Side-chain changes in a minibinder against a bacterial ATPase

The target is a bacterial ATPase, possibly a single domain of it.

Target sequence: MKDFKKYYILPASPEEVYLALTNPATIRLWTGEPAVMSTEPGSEFSLWDESIAGKNLEFEEGKKVVQQWYFGDQEEASIVTIKLHPHKHGTSVELRHTNIPDEEYEDMVAGWDEVYFGSLIEFYEE

Starting binder sequence: SVRNFIRALARRLFRRSDRFRRNVAEAFIELFEQVEEELDNGRDSRRAEIYYRLLERAARRFRRQFSPEFLRAFARLLRRLRRRR

Backbone model:
């Protein structure tokens, strides 16, 4: 299992980014895909028409989202922690994803860069 | 799965598909209804402003996905919501 950590700069405030990560209608706007999401700890979520599924663990409004992401049979849970830091012209998003299965690591990293944050960056660039 | 997640990249490249347009239109309307509810509940002005900016951005970004008549109706609704503050 491997860990991944990266920062992404978004031209939107921490509060706007938090809404984009946690509000299901907003998620569907920037992805264009079905999604299930809430801010209730313990609730299950899905993104990109169930391509990604997991469980919400912790929320700090405007600051932090913590989730378990499901990868089938796992011995250790894959944990995604997203922290939002104010930045000069928006937000510095701190992503940490622990315990990614080795066979899925390269695809998961590409998914973060090109699909998840790639779509968010495109949404904000107007 | 991660493989399905990567396949979403291909769907993103076809952003003008009927499926994509439908999903965006439905999300747009649902978000508008949520913003109305937030404003009716007396939320603080900072959250209300974030919602206004989101709706204005979405309306501009997705202008080509909707008819001009629909977008004008949406803009009128946004102005009314803003004035209620």
């Amino acid at each position: 299992m491997k860990d991944f950590k990266k920062y992404y700069i978004l031209p939107a405030s921490p509060e706007e980014v938090y809404l984009a990560l946690t509000n299901p209608a907003t998620i569907r706007l920037w992805t264009g895909e079905p999604a299930v999401m809430s801010t209730e700890p313990g609730s299950e979520f899905s993104l990109w028409d169930e391509s990604i599924a997991g469980k919400n663990l912790e929320f700090e409004e405007g600051k932090k989202v913590v989730q378990q992401w499901y990868f089938g049979d796992q011995e250790e849970a894959s944990i995604v922690t997203i922290k939002l830091h104010p930045h000069k012209h928006g937000t510095s998003v701190e992503l940490r994803h622990t315990n990614i299965p080795d066979e899925e690591y390269e695809d998961m990293v590409a998914g973060w860069d090109e699909v998840y944050f790639g779509s968010l960056i495109e949404f904000y660039e107007e | 799965s991660v493989r399905n997640f990567i396949r979403a990249l291909a769907r993103r490249l076809f952003r003008r598909s009927d499926r994509f347009r439908r999903n965006v239109a439905e999300a747009f309307i649902e978000l508008f209804e949520q913003v109305e509810e937030e404003l009716d509940n007396g939320r603080d002005s900072r959250r209300a402003e974030i919602y206004y900016r989101l709706l204005e951005r979405a309306a501009r970004r997705f202008r080509r996905q909707f008819s001009p008549e629909f977008l004008r109706a949406f803009a009128r609704l946004l102005r009314r919501l803003r004035r209620r503050r």

All structures and binding effects described here are model predictions, not experimental findings.

Variant 1. In this binder, p.Asn4Asp is predicted to leave binding essentially unaltered. In the binder's N-terminal loop, either residue rests against target Ser51 and hydrogen-bonds to it through the main chain, which may explain why the added charge is tolerated. The starting binder remains the best design so far.

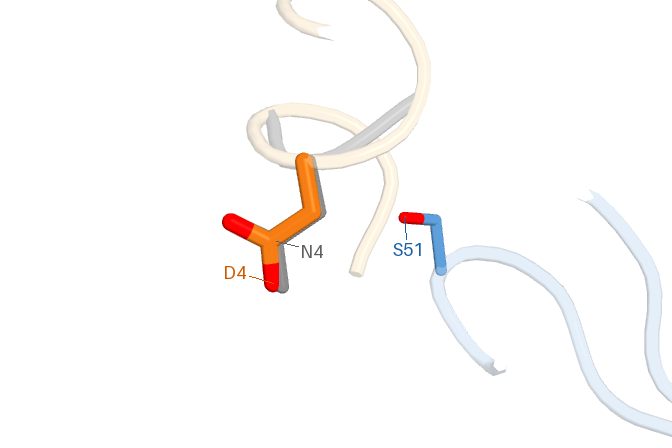
The p.Asn4Asp change beside target Ser51, with the old side chain gray, the new one orange and target residues blue. Only one of the repeated predictions is pictured each time, with dashes for its possible hydrogen bonds; some don't hold up in repeat predictions, and the text doesn't count them.

Variant 2. The p.Leu54Asn variant will presumably bind much more strongly than the starting binder. Leu54, in the binder's third helix, touches target Thr26 and Phe123, while the polar asparagine touches only Phe123. Elsewhere, binder Asn23 gains a hydrogen bond to target Arg28 and contact with Glu33 and Pro34. The helices may seat better, although the local contacts do not explain so large a gain. This becomes the best design so far.

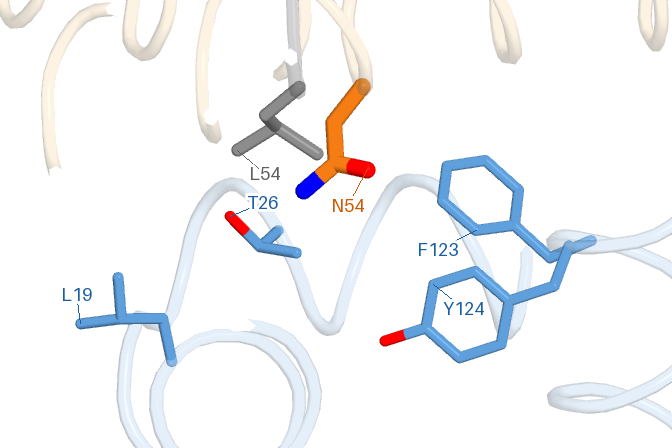
The p.Leu54Asn change with target Leu19, Thr26, Phe123 and Tyr124.

Variant 3. Introducing p.Arg57His sharply decreases predicted affinity. In the binder's third helix, Arg57 forms a salt bridge with target Glu16 and lies against Phe123 and Tyr124. Histidine keeps the aromatic contacts but, being shorter and mostly uncharged, loses the salt bridge, a likely cause of the decline. Arg57 is retained.

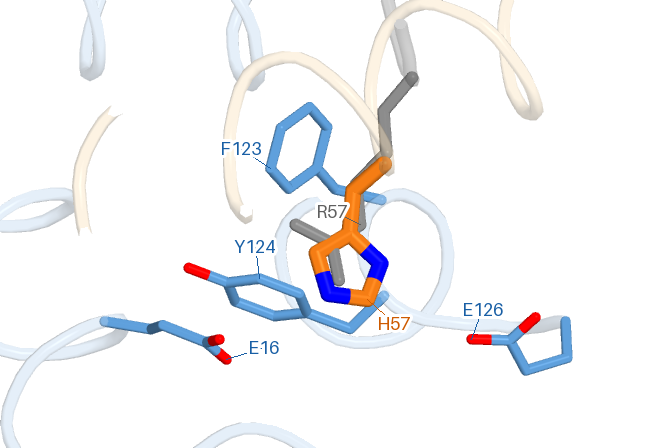
The p.Arg57His change with target Glu16, Phe123, Tyr124 and Glu126.

Variant 4. With p.Leu9Arg + p.Leu31Val + p.Arg53Ser, the modelled complex seems about as tightly bound as the best design so far. In the binder's first helix, Arg9 trades hydrophobic contact with target Val115 for a salt bridge to Glu114. Val31, in the second, preserves contact with target Ala25 and Leu29, while Ser53, in the third, gives up a salt bridge to target Glu16. The effects may be small or may cancel, and the set is not adopted.

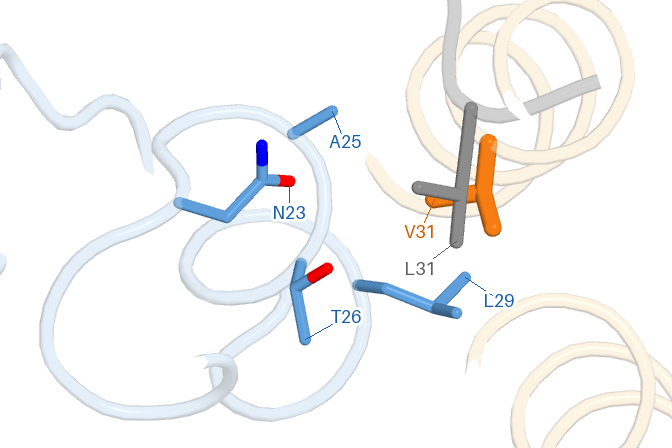
The p.Leu31Val change with target Asn23, Ala25, Thr26 and Leu29.

Variant 5. Following p.Ala27Glu, the binder is expected to bind far less tightly. Ala27, in its second helix, sits against target Arg28 and Leu29. Glutamate could in principle pair with that arginine, but no reliable bound arrangement emerges, suggesting that a long, charged side chain fits poorly here. Alanine stays.

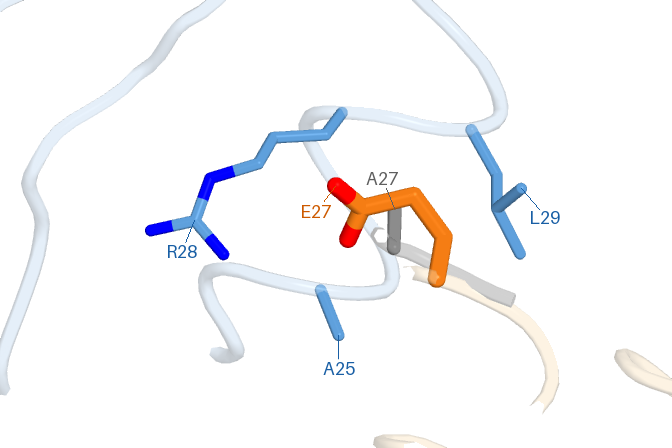
The p.Ala27Glu change with target Ala25, Arg28 and Leu29.

Variant 6. In this binder, p.Ser1Gln + p.Leu9Ile + p.Phe62Leu reduces predicted binding. The binder's first residue exchanges a main-chain hydrogen bond with target Ser51 for contact with Phe71, and Ile9 still meets target Val115. In the third helix, Leu62 fails to maintain the phenyl ring's contact with target Leu29. Either loss could contribute, and all three changes are dropped.

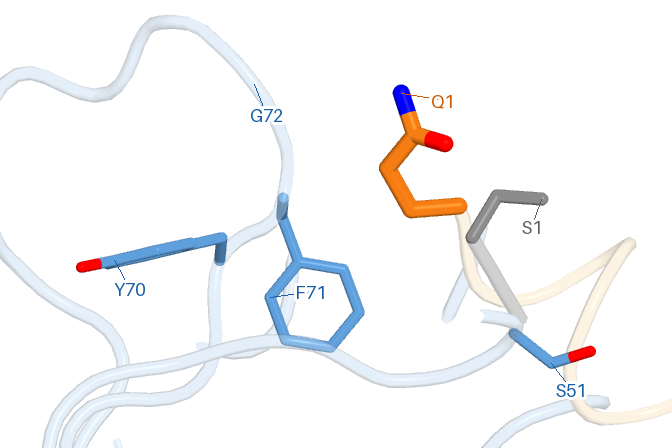
The p.Ser1Gln change with target Ser51, Tyr70, Phe71 and Gly72.

Variant 7. The p.Arg47Leu + p.Arg57His + p.Arg61Lys variant will presumably bind much more weakly than the best design so far. These third-helix arginines lose their salt bridges to target Glu61, Glu16 and Glu122, respectively. His57 hydrogen-bonds to Glu16 instead, and Lys61 to the target backbone at Glu122 and Glu125. Because p.Arg57His is very unfavorable alone, the cost of the other changes is unclear. None is kept.

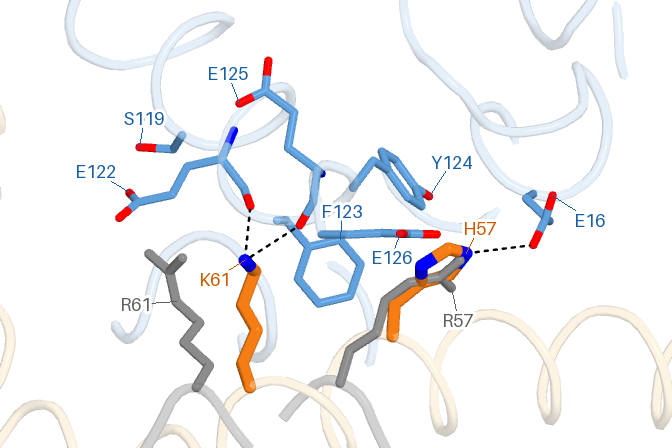
The p.Arg61Lys and p.Arg57His changes with target Glu16, Glu122, Phe123, Tyr124 and Glu125.

Variant 8. Introducing p.Asn23Val leaves predicted affinity about the same. In the binder's second helix, valine cannot reproduce the asparagine's hydrogen bonds to target Arg28 and the Gly32 backbone, but it fits against Gly32, Glu33 and Pro34. Those bonds therefore appear dispensable, perhaps helped by binder Arg19 regaining a salt bridge with target Glu33. The change is not carried forward.

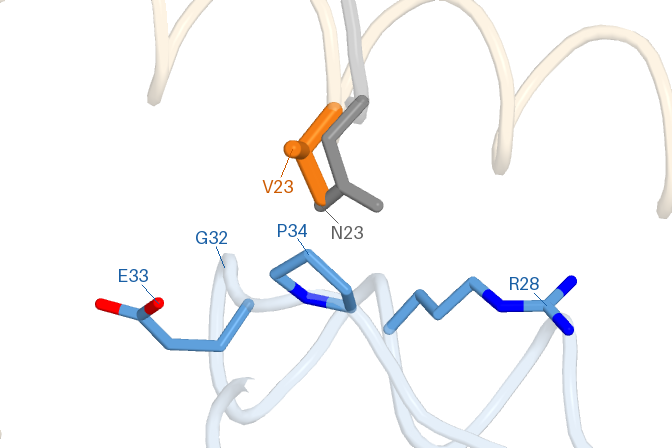
The p.Asn23Val change with target Arg28, Gly32, Glu33 and Pro34.

Variant 9. With p.Arg46Glu, the modelled complex seems more loosely bound. Arg46, in the binder's third helix, hydrogen-bonds to target Ser13 and pairs with Glu15. Glutamate loses both interactions and scarcely reaches Glu15, as would be expected when like charges repel. The arginine is retained.

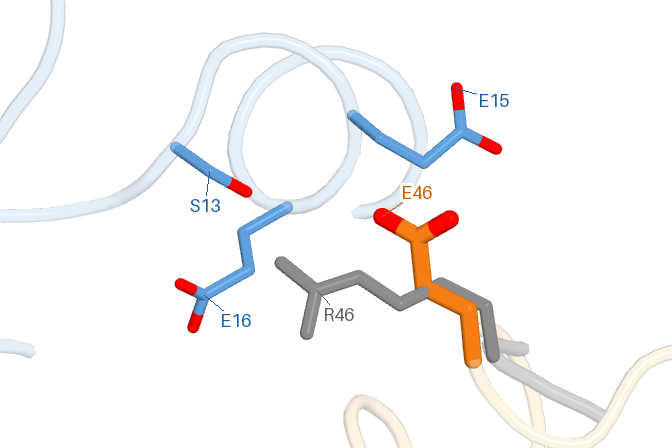
The p.Arg46Glu change with target Ser13, Glu15 and Glu16.

Variant 10. Following p.Ala8Gln + p.Arg47His + p.Ile50Thr, the binder is expected to bind far less tightly. Beforehand, Ala8 in its first helix meets target Trp48. In its third, Arg47 pairs with target Glu61 and touches Leu19, and Ile50 covers target Glu15, Glu16 and Leu19. The variant has no dependable modelled placement, so crowding, lost charge and reduced hydrophobic cover all remain possible causes. The set is discarded.

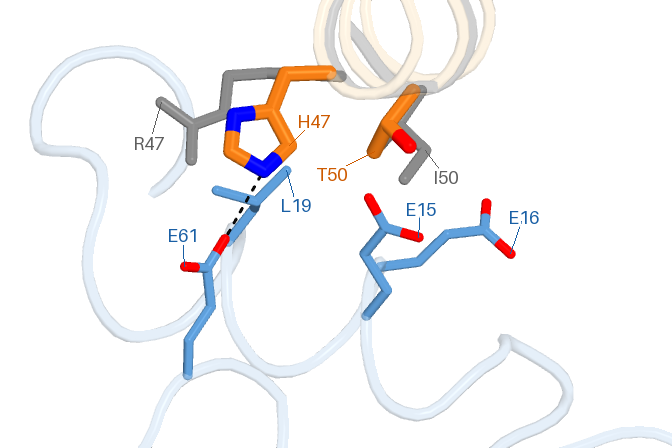
The p.Ile50Thr and p.Arg47His changes with target Glu15, Glu16, Leu19 and Glu61.

Variant 11. In this binder, p.Arg53Ser makes no appreciable difference to predicted binding. The short serine loses the salt bridge to target Glu16 and has no persistent target contact. Binder Arg57 also pairs with Glu16, which probably makes Arg53 redundant. The best design so far is unchanged.

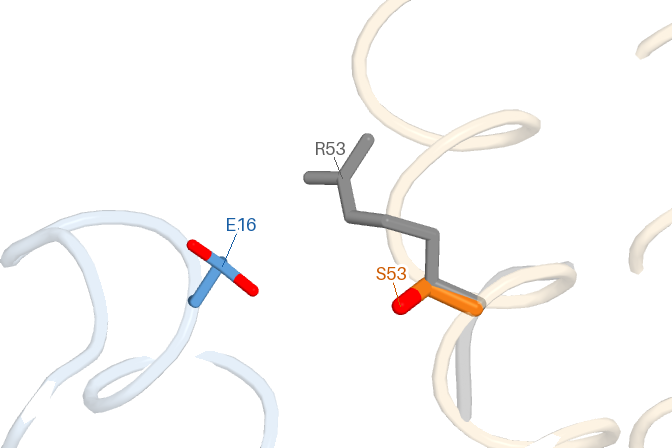
The p.Arg53Ser change with target Glu16.

Variant 12. The p.Asn4Ser variant will presumably bind on par with the best design so far. Serine rests against target Ser51 as asparagine does, so this binder loop position appears to accept various small polar residues. Asn4 stays.

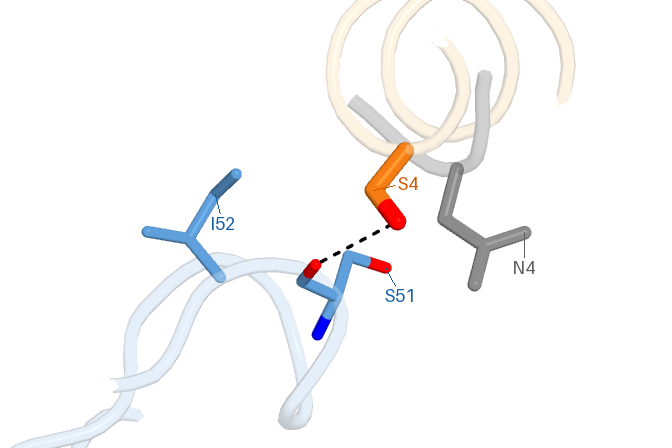
The p.Asn4Ser change with target Ser51 and Ile52.

Variant 13. Introducing p.Ile6Gly + p.Leu9Arg + p.Arg53Ser increases predicted affinity. In the binder's first helix, Ile6 only grazes target Asp107 and Gly111, so glycine sacrifices little contact. Arg9 leaves target Val115 for salt bridges with Asp107 and Glu114, and Ser53 again releases target Glu16. Binder Arg3 newly engages the target's Glu50 backbone, Ala53 and Tyr70. Glycine may let the N-terminus and Arg9 settle differently, since variant 4 shares the other two changes without a gain. That variant also contains Val31, however, so credit cannot be assigned. All three changes enter the best design so far.

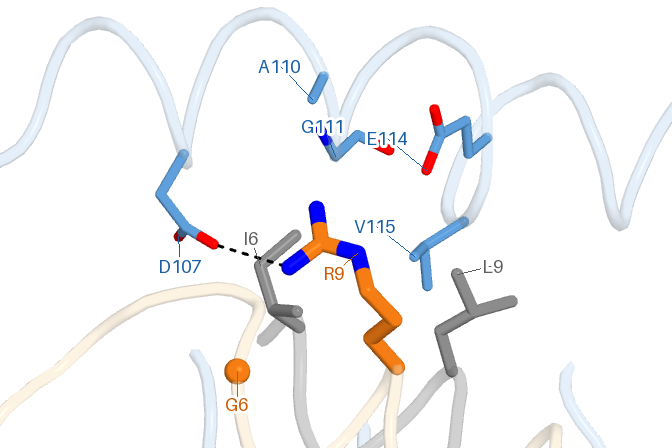
The p.Leu9Arg and p.Ile6Gly changes with target Asp107, Ala110, Gly111, Glu114 and Val115.

Variant 14. With p.Ala27Glu, now on the updated binder, the modelled complex seems much more loosely bound. Glutamate touches target Arg28 and Leu29 without forming a salt bridge. The binder shifts, and its Arg3 and Asn4 lose hydrogen bonds to the target backbone at Glu50 and Ser51. As in variant 5, the site appears too confined for glutamate, and Ala27 is retained.

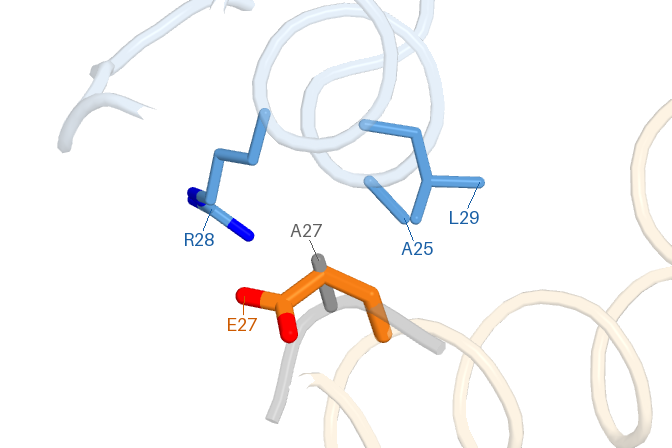
The p.Ala27Glu change with target Ala25, Arg28 and Leu29.

Variant 15. Following p.Phe28Asn + p.Arg61Lys + p.Phe62Leu, the binder is expected to bind far less tightly. Asn28, in its second helix, contacts target Leu29, which Phe28 only brushes, but Leu62 again loses hold of that leucine. Lys61 replaces the salt bridge to target Glu122 with hydrogen bonds to the target backbone. Removing both aromatic rings might also loosen the binder's own core. No single cause is isolated, and the set is dropped.

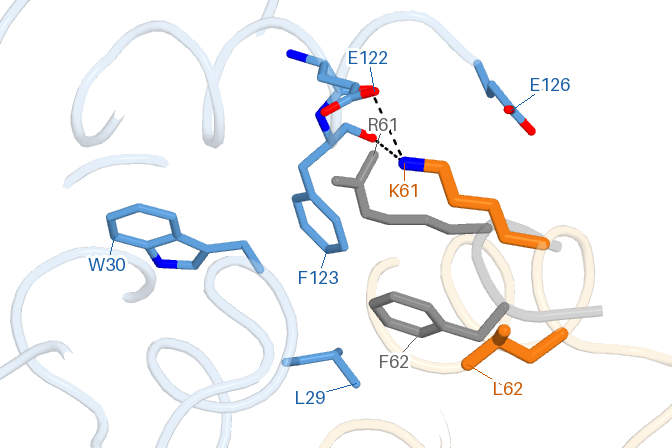
The p.Arg61Lys and p.Phe62Leu changes with target Leu29, Trp30, Glu122, Phe123 and Glu126.

Variant 16. In this binder, p.Asn4Ser + p.Arg7Ala + p.Asn54Leu greatly reduces predicted binding. Ser4 keeps the main-chain bond to target Ser51 but loses Glu104 and Asp107. In the first helix, Ala7 cannot make the arginine's hydrogen bonds to target Ser51 and the backbone of Asp49 and Glu50. Leu54 adds contact with target Leu19 and Thr26, yet it reverses the gain-giving change of variant 2 and plausibly contributes to the decline. None is adopted.

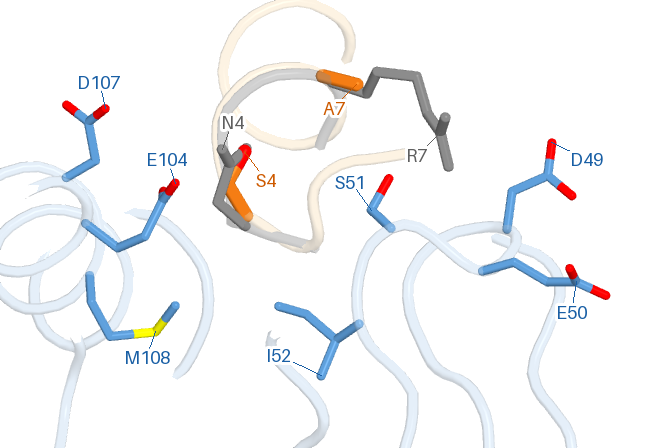
The p.Asn4Ser and p.Arg7Ala changes with target Asp49, Glu50, Ser51, Glu104 and Asp107.

Variant 17. The p.Asn4Ser variant of the updated binder will presumably bind on par with the best design so far. Serine gives up the hydrogen bond to target Glu104 and contact with Asp107, while the main-chain bond to Ser51 persists. This points to p.Arg7Ala, p.Asn54Leu or both as the source of the decline in variant 16. Asn4 is kept.

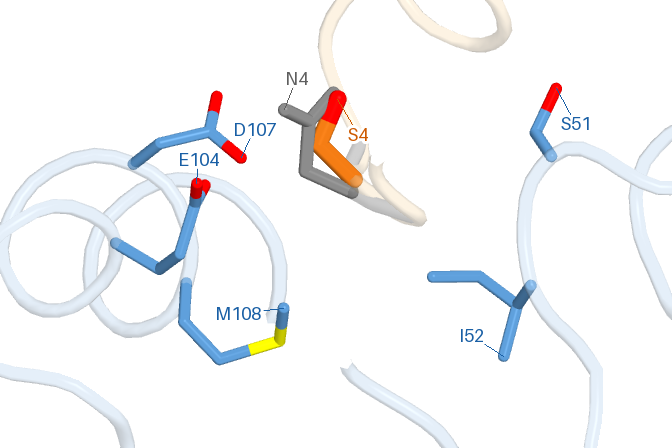
The p.Asn4Ser change with target Ser51, Ile52, Glu104, Asp107 and Met108.

Variant 18. Introducing p.Glu30Lys + p.Tyr51Phe + p.Arg61Ser sharply decreases predicted affinity. In the binder's second helix, Lys30 replaces a salt bridge to target Arg28 with a potentially repulsive positive charge. In the third, Phe51 still touches target Leu19 and Asn23 but lacks the hydroxyl to hydrogen-bond with the latter. Ser61 keeps contact with target Phe123 but loses Glu126 and the salt bridge to Glu122. Each loss could matter, and the changes are not retained.

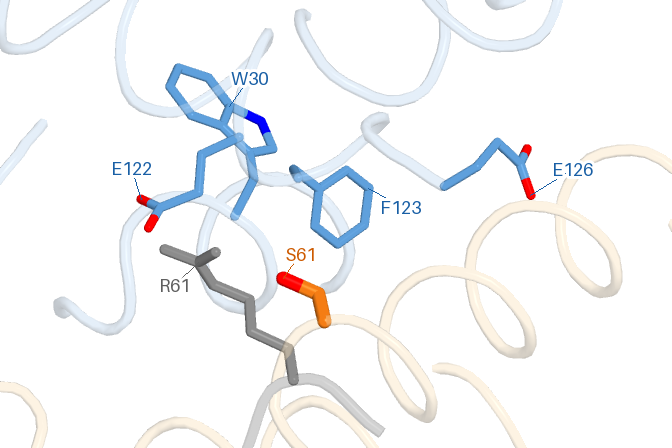
The p.Arg61Ser change with target Trp30, Glu122, Phe123 and Glu126.

The best design overall is variant 13, which carries p.Ile6Gly + p.Leu9Arg + p.Arg53Ser + p.Leu54Asn. Its interface is modelled with confidence, and it is predicted to bind far better than the starting binder.

Final binder sequence: SVRNFGRARARRLFRRSDRFRRNVAEAFIELFEQVEEELDNGRDSRRAEIYYSNLERAARRFRRQFSPEFLRAFARLLRRLRRRR

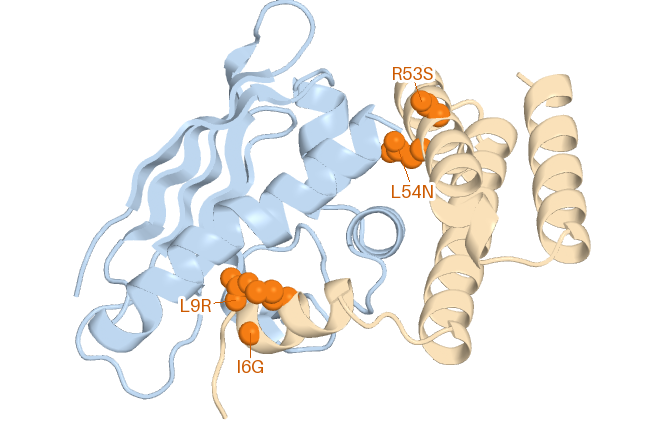
The whole final complex, with the target pale blue, the binder pale orange and side chains that differ from the start as orange spheres.

For this target, the predictions favor a binder with arginines facing the acidic surface. The clearest cases are binder Arg57, pairing with target Glu16 beside Phe123 and Tyr124, and Arg46, pairing with target Glu15. Binder Arg47 and Arg61, which reach target Glu61 and Glu122, and Arg7, at the target's Asp49 to Ser51 segment, also appear worth keeping, though they are changed only in combinations. The same caveat applies to binder Glu30 opposite target Arg28 and to the favorable pairing of Gly6 with Arg9 near target Asp107 and Glu114.

The modelled hydrophobic contacts place binder Phe5, never varied, among target Trp48, Ile52, Trp69, Met108, Val115 and Tyr116. Binder Ile50 and Tyr51 cover target Leu19, and Phe62 meets target Leu29. More contact is not always preferred: polar asparagine at binder position 54, beside target Phe123, gives a large predicted gain over leucine, and small alanine suits position 27. Binder positions 4, 23 and 53 tolerate the substitutions tried. The predictions argue most directly against glutamate at binder position 27 or 46, histidine at 57 and leucine at 54.